Side-chain replacements in a nanobody against a Streptomyces DUF6197 protein

The target was a DUF6197 family protein from Streptomyces, or possibly one domain of it.

Target sequence: MSETADILRYAARIISERGLHTGPHFAHADGSLDICAAIYLAAYGKQPAEFETDEDYSTTLIELSYEARQAIKALSASLPTEPPTVESAPGYEEPSHLEHVSRWASTGQFPDEQPPTAAEVTDHLVRTADALDSPPQSLAA

Starting nanobody (VHH): QVQLQESGGGLVQPGGSLRLSCAASGSIASINLLGWYRQPPGKQREWVATISKDDQTIYADSVKGRFAISRDNAKNTVYLQMNDLKPEDTAVYYCNAMSPGSDSWGQGTQVTVSS

A model of the two together, with the target as the first chain:
Amino acid sequence: MSETADILRYAARIISERGLHTGPHFAHADGSLDICAAIYLAAYGKQPAEFETDEDYSTTLIELSYEARQAIKALSASLPTEPPTVESAPGYEEPSHLEHVSRWASTGQFPDEQPPTAAEVTDHLVRTADALDSPPQSLAA
Amino acid sequence: QVQLQESGGGLVQPGGSLRLSCAASGSIASINLLGWYRQPPGKQREWVATISKDDQTIYADSVKGRFAISRDNAKNTVYLQMNDLKPEDTAVYYCNAMSPGSDSWGQGTQVTVSS
């Protein structure tokens, strides 16, 4: 729990420092990162070169990485929309939390909505982290 | 949890160089992100440079080409080589070590660039 919240807060700091990448792939040569790449970097301290060049490899890497996946799931759950489904194998569809958060950060939650700013993205990451750290119904303490 | 201590600050003329050191109380090899930040007089703290666990380096635009972050895991030390210093580089410089569960800061070292 606290590690997931820390990862989300560190991703927010990384994005505020380096910029939010919303184009193709997970990273740009200008140093900016997709939200899921920022989460991965926060969790592991690593930025594979494939984040700039190989979207399929990078998606698989992030989704196989437990700590990053937990943080992405927590962020996905905080959004008011449902994660999209993707075909993981012929005839098999699964929710994609990674696609959910990356799409939100790049285009917004609803068809007519403007994309969030980088500041709105980082604020949401911090709010999600704060919610994870706050015990439910602990208003008397 | 790691304690950090900066050193190497001082007074320098424009165009000069300084090397800052950040000594850690423990191993830095497993720390996810090691970085330098600075706080200019009367301004908010700003990011300067980061080195990741896999040795990727990245810099704020204002220092690219002039500053170089590095580390020596055997000495548990992070460095900032600052070249071609300008008056706007005047600030207190802070070292940071960031991993899940730990966000550690040093006390800072003053750098003054005076013409």
């Amino acid at each position: 729990m606290s590690e997931t919240a820390d990862i989300l807060r560190y991703a927010a700091r990384i994005i505020s420092e380096r910029g939010l990448h919303t184009g193709p792939h997970f990273a740009h040569a200008d140093g900016s990162l997709d939200i899921c790449a920022a989460i991965y970097l926060a969790a592991y301290g690593k930025q594979p070169a494939e984040f700039e060049t190989d979207e399929d490899y990078s998606t698989t890497l992030i989704e196989l990485s437990y700590e990053a996946r937990q943080a992405i799931k927590a962020l996905s759950a905080s959004l008011p929309t449902e994660p999209p489904t993707v075909e993981s194998a012929p005839g098999y569809e699964e929710p994609s939390h990674l696609e959910h958060v990356s799409r939100w950060a790049s285009t917004g939650q609803f068809p007519d909505e403007q994309p969030p700013t980088a500041a709105e993205v980082t604020d949401h990451l911090v709010r999600t982290a704060d919610a994870l750290d706050s015990p439910p119904q602990s208003l008397a303490a | 949890q790691v304690q950090l201590q900066e050193s190497g600050g001082g007074l320098v003329q424009p165009g000069g160089s300084l090397r800052l050191s950040c000594a850690a109380s423990g191993s830095i090899a497993s720390i996810n992100l090691l970085g330098w930040y600075r706080q200019p007089p009367g301004k908010q703290r700003e990011w300067v440079a980061t080195i990741s666990k896999d040795d990727q380096t990245i810099y704020a635009d204002s220092v690219k080409g002039r500053f170089a972050i590095s580390r020596d895991n055997a000495k548990n030390t992070v460095y900032l080589q600052m070249n071609d210093l300008k008056p706007e580089d005047t600030a207190v410089y802070y070292c940071n070590a960031m991993s899940p569960g730990s966000d550690s800061w040093g006390q800072g070292t003053q750098v003054t660039v005076s013409s």

The site combined a helical stretch from E3 to R18, a second helical patch at L41–Y44, and loop residues including G45–Q47. Both chains are numbered sequentially, without an antibody numbering scheme. All structures and binding effects were computed from modelled complexes, not measured. Each variant was compared with the parent, the best design up to that point, and every replacement was in the nanobody.

1. Q56→S in CDR2 made predicted affinity fall sharply. Glutamine had only grazed target Q47, yet with serine the complex could not be modelled reliably. So faint a contact did not explain so large a loss.

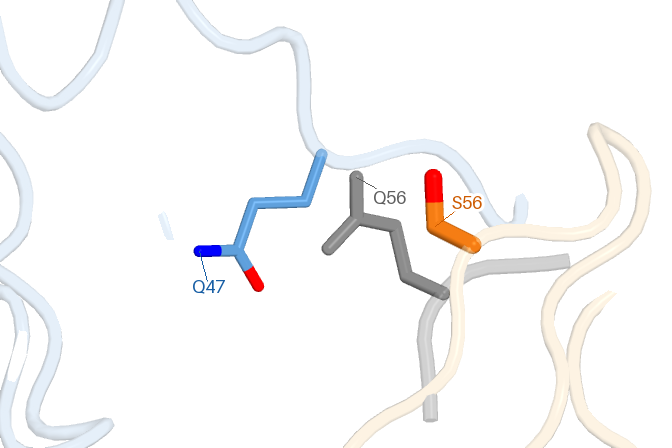
Q56→S beside target Q47, with the old side chain gray, the new one orange and target residues blue. In every panel, a dashed line is a polar contact in that particular model; a bond that most other predictions lack is treated as absent in the text.

2. With S52→L in CDR2, predicted affinity rose sharply. Serine had just brushed target L41 and G45, whereas leucine rested against L41, probably covering this hydrophobic spot better. Binder L33 lost its own contact with L41, and binder Q56 gained a hydrogen bond to the backbone of target Q47. This variant became the parent.

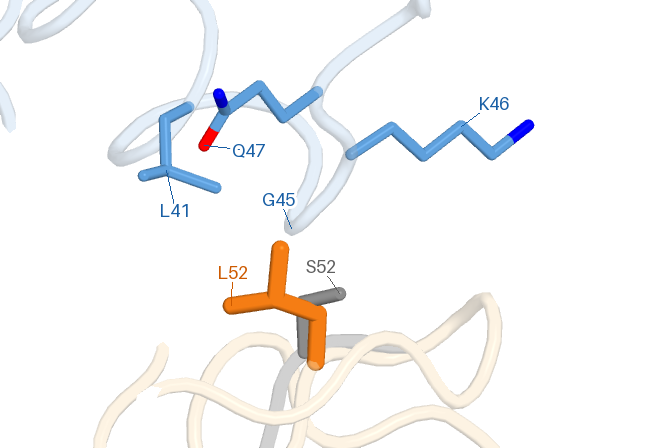
S52→L with target L41, G45, K46 and Q47.

3. N32→D + D54→R was expected to be a much weaker binder, and its placement was uncertain. In CDR1, N32 had hydrogen-bonded to the backbone of target A42 and A43 and lain against Y44 and G45. In CDR2, D54 had touched target K46 and bonded to the Q47 backbone. Aspartate lacks asparagine's hydrogen-bond donor, and arginine might repel K46, so either replacement could have been responsible.

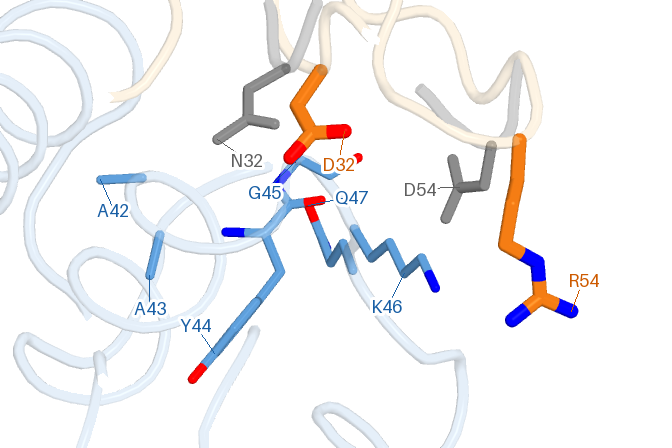
N32→D + D54→R overlaid on the parent's pose, with target A42 through Q47.

4. Q56→S, now in the L52 parent, again lowered predicted affinity steeply and left no dependable model of the complex. Here glutamine had been hydrogen-bonded to the backbone of target Q47, which serine was probably too short to reach. That could be only part of the reason, since the same loss had occurred without this bond.

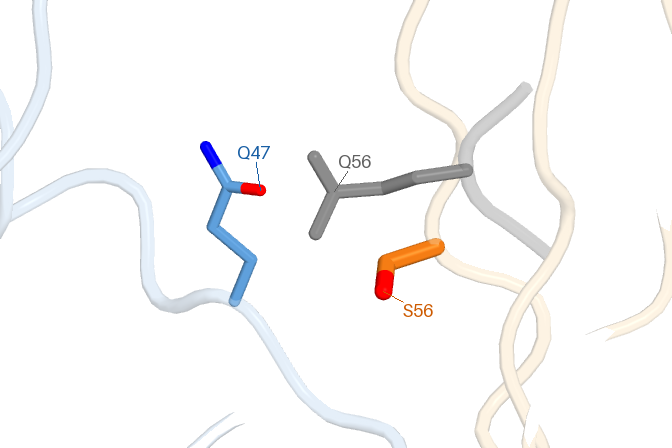
Q56→S beside target Q47.

5. Predicted affinity dropped far below the parent's with G101→E + S102→Y in CDR3, and the nanobody found no convincing position. The original residues had made backbone hydrogen bonds, G101 to target D6 and S102 to target Y10. Larger side chains may have disturbed this close approach, and glutamate would have added negative charge near D6. The two effects were not separated.

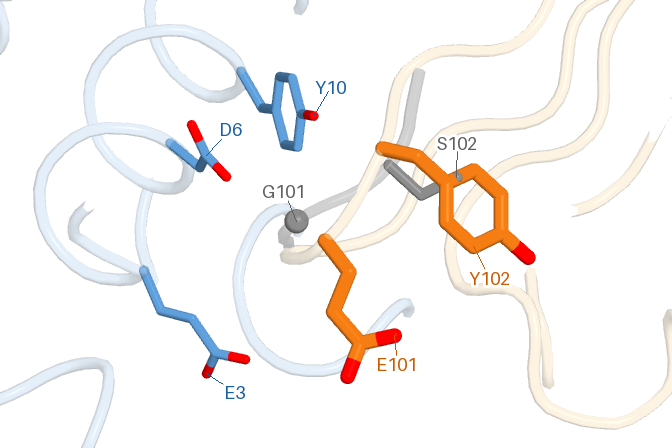
G101→E + S102→Y overlaid on the parent's pose, with target E3, D6 and Y10.

6. M98→W + D103→E in CDR3 was expected to be a stronger binder. Methionine had lain against target Y10 and R13, while the broader tryptophan spanned D6, Y10 and A42. Glutamate kept aspartate's salt bridge to R13 but not its contact with Y10. Elsewhere, binder L33 moved from target I14 to Y10, framework Y37 bonded to R13, and framework W47 reached R18. Binder K53 and D54 lost packing against target G45 and K46. Neither replacement could be credited alone, and both were carried into the new parent.

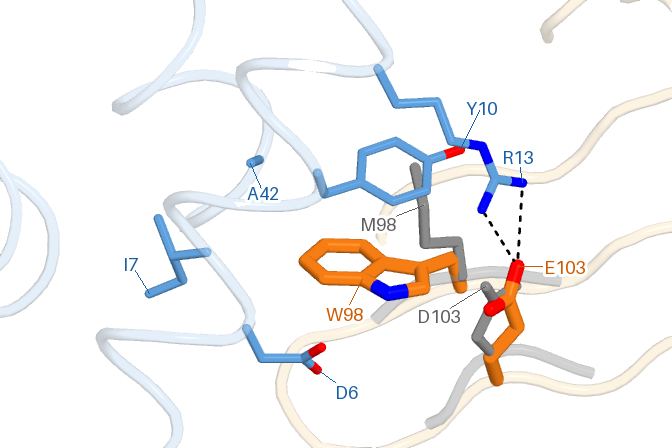
M98→W + D103→E with target D6, I7, Y10, R13 and A42.

7. T57→L in CDR2 left predicted affinity about level. Neither side chain contacted the target consistently, which probably explained the tolerance. Binder K53 and D54 regained contacts along target G45–Q47, but without a clear benefit, so the parent kept threonine.

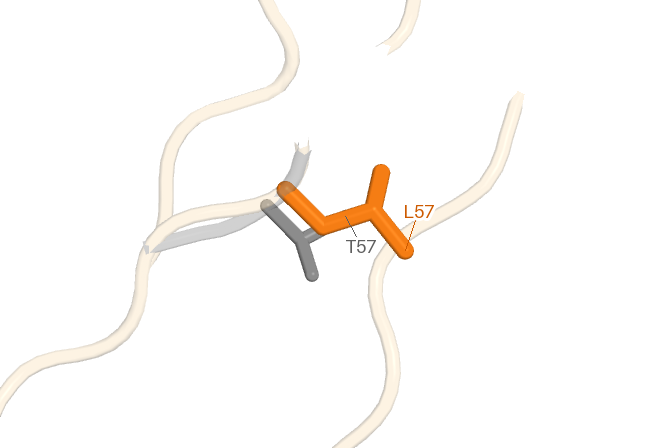
T57→L, with no target residue close enough to be drawn.

8. P100→R in CDR3 brought a large fall in predicted affinity. Arginine kept proline's contacts with target E3 and I7, and added a hydrogen bond to the A43 backbone and a salt bridge to E67. However, binder G101 lost its backbone bond to target D6. Proline's rigid ring may have shaped the loop in a way that the extra contacts could not make up for.

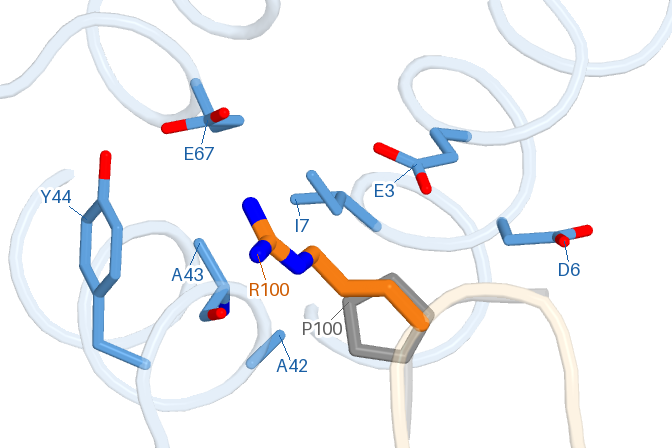
P100→R with target E3, D6, I7, A42, A43, Y44 and E67.

9. E103→Q was expected to be a far weaker binder, with no trustworthy bound arrangement. Glutamine is nearly the size of glutamate but is neutral, so it could not preserve the salt bridge to target R13. This single replacement suggested that the negative charge itself mattered.

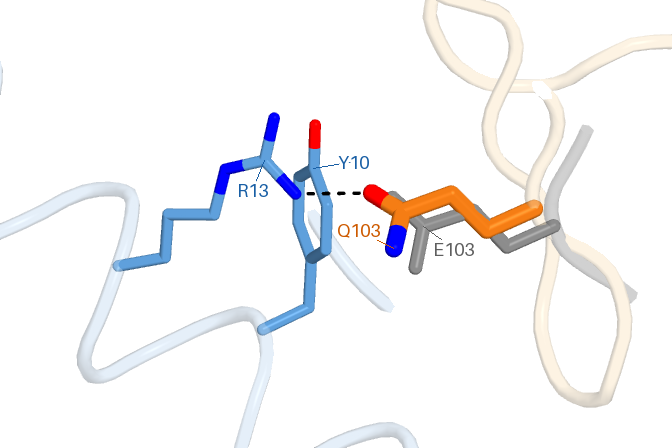
E103→Q with target Y10 and R13.

10. For N96→R + S99→G in CDR3, predicted affinity fell heavily and the binding geometry was unresolved. N96 had hydrogen-bonded to target R13, whereas S99 had no lasting contact in this parent. Arginine could have crowded and repelled R13, but glycine could also have loosened the loop.

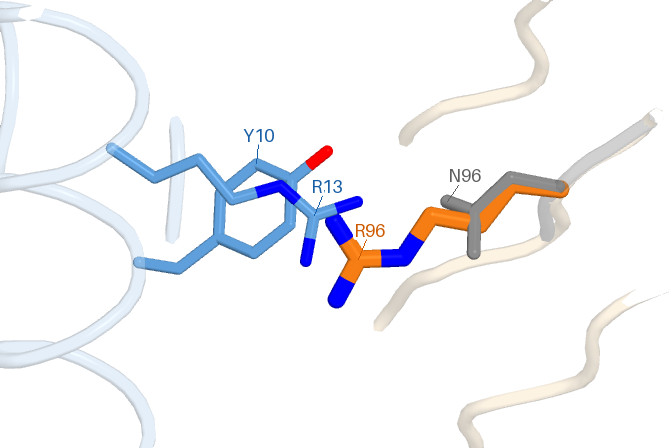
N96→R overlaid on the parent's pose, with target Y10 and R13.

11. D54→H + P100→K also cut predicted affinity sharply, leaving the nanobody's placement in doubt. D54 had only skimmed target G45–Q47 in this parent, while P100 had sat against E3 and I7. The loss resembled that with arginine at position 100, consistent with a need for proline, although histidine may have contributed.

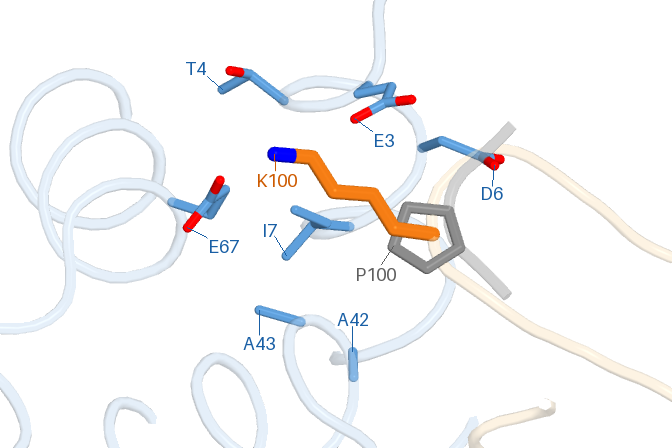
P100→K overlaid on the parent's pose, with target E3, T4, D6, I7, A42, A43 and E67.

12. Q56→S + I58→R in CDR2 was expected to be a much weaker binder and yielded no reliable complex. Q56 had bonded to the backbone of target Q47, and I58 had leaned on target R18. Two adjacent arginines might repel, but Q56→S had already been damaging alone, so little could be concluded about position 58.

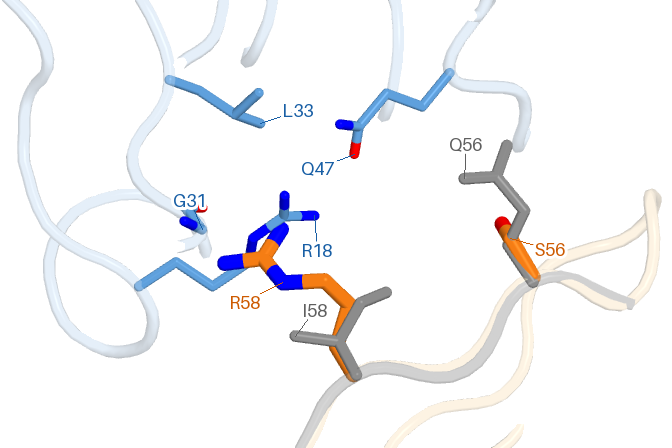
Q56→S + I58→R overlaid on the parent's pose, with target R18, G31, L33 and Q47.

13. Predicted affinity plunged with W98→N, and the binding mode became uncertain. Tryptophan had covered target D6, Y10 and A42. Small, polar asparagine probably could not supply the hydrophobic surface that tryptophan, and methionine before it, had offered to Y10.

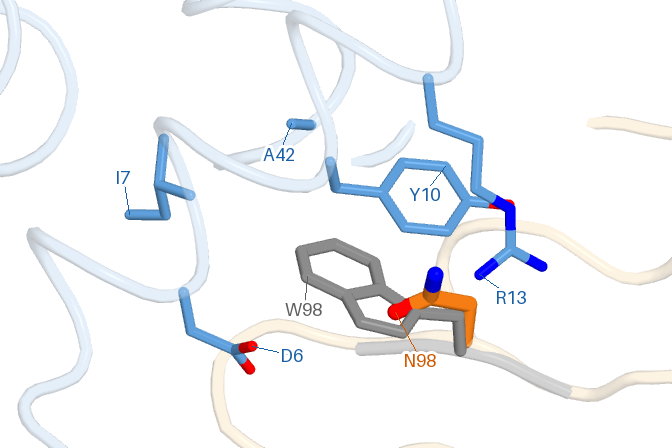
W98→N overlaid on the parent's pose, with target D6, I7, Y10, R13 and A42.

14. L33→Y in CDR1 caused a steep fall in predicted affinity. Tyrosine kept leucine's contact with target Y10 and added I14, while binder K53 and D54 gained contacts along G45–Q47. However, binder L52 lost target L41, and framework W47 lost target R18. The larger ring may have pushed these other contacts apart.

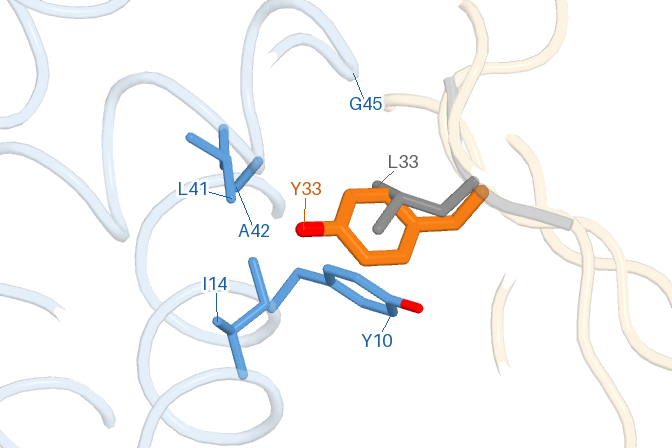
L33→Y with target Y10, I14, L41, A42 and G45.

15. With I58→S, predicted affinity rose. Serine still touched target R18, as isoleucine had. Binder L33 regained target L41, and binder L52 extended its contacts to G45 and K46. A smaller, polar side chain beside R18 may have let the nanobody settle more closely elsewhere. This variant became the parent.

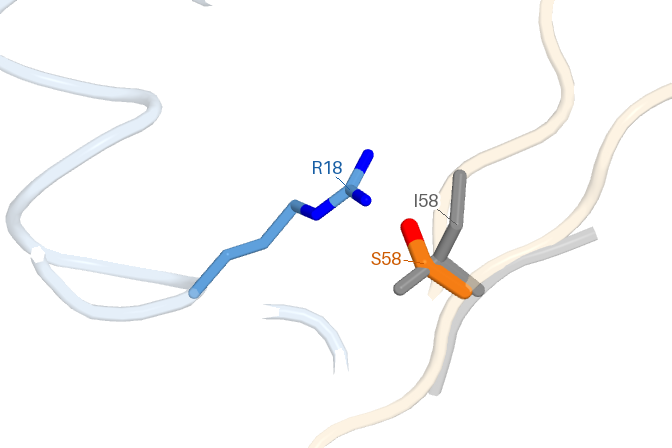
I58→S beside target R18.

16. W98→M + E103→S was expected to be a far weaker binder, with no credible placement on the target. It gave up both the tryptophan over target D6, Y10 and A42 and the salt bridge to R13. Methionine had been workable earlier alongside an acidic residue 103, so the lost charge was the likelier cause, though it was not isolated here.

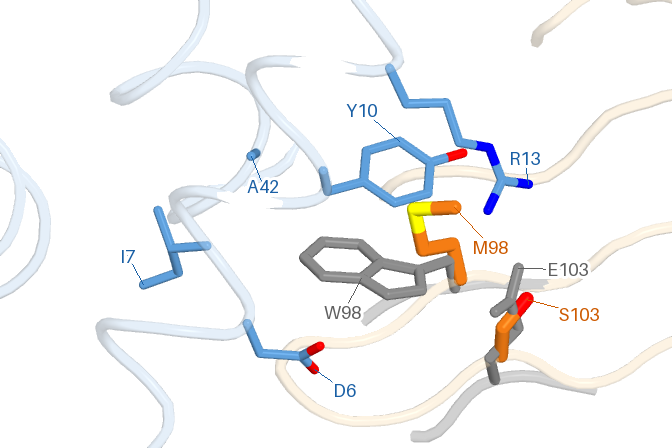
W98→M + E103→S overlaid on the parent's pose, with target D6, I7, Y10, R13 and A42.

The best design was variant 15, carrying S52→L + I58→S + M98→W + D103→E. Its interface was modelled with confidence, and its predicted affinity was far above that of the starting nanobody.

Final sequence: QVQLQESGGGLVQPGGSLRLSCAASGSIASINLLGWYRQPPGKQREWVATILKDDQTSYADSVKGRFAISRDNAKNTVYLQMNDLKPEDTAVYYCNAWSPGSESWGQGTQVTVSS

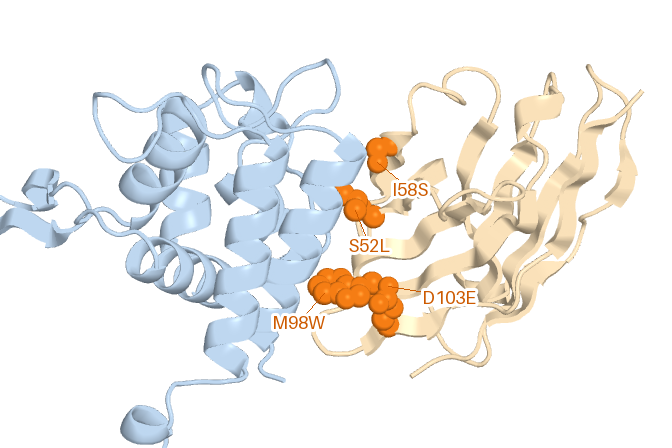
The final complex, with the target pale blue, the binder pale orange and side chains that differ from the start as orange spheres.

Against this target, the predictions favored fitted hydrophobic side chains around Y10 and L41: leucine at binder positions 33 and 52, and a large nonpolar residue at 98, tryptophan in the best design. They favored an acid at 103 to pair with target R13, which also received hydrogen bonds from binder N96 and Y37. Framework Y37 and W47 covered target E17, and serine at 58 was preferred to isoleucine beside R18.

The best design also kept binder P100 against target E3 and I7, G101 bonded to D6, and N32, K53 and D54 bonded to the target backbone between A42 and Q47. Glutamine was favored at 56, despite having no consistent contact in the final model.

The predictions argued against a neutral residue at 103, asparagine at 98, serine at 56, tyrosine at 33 and a long basic side chain at 100. Additional contacts alone were a poor guide, since variants that gained some while losing established ones could be expected to bind much more weakly.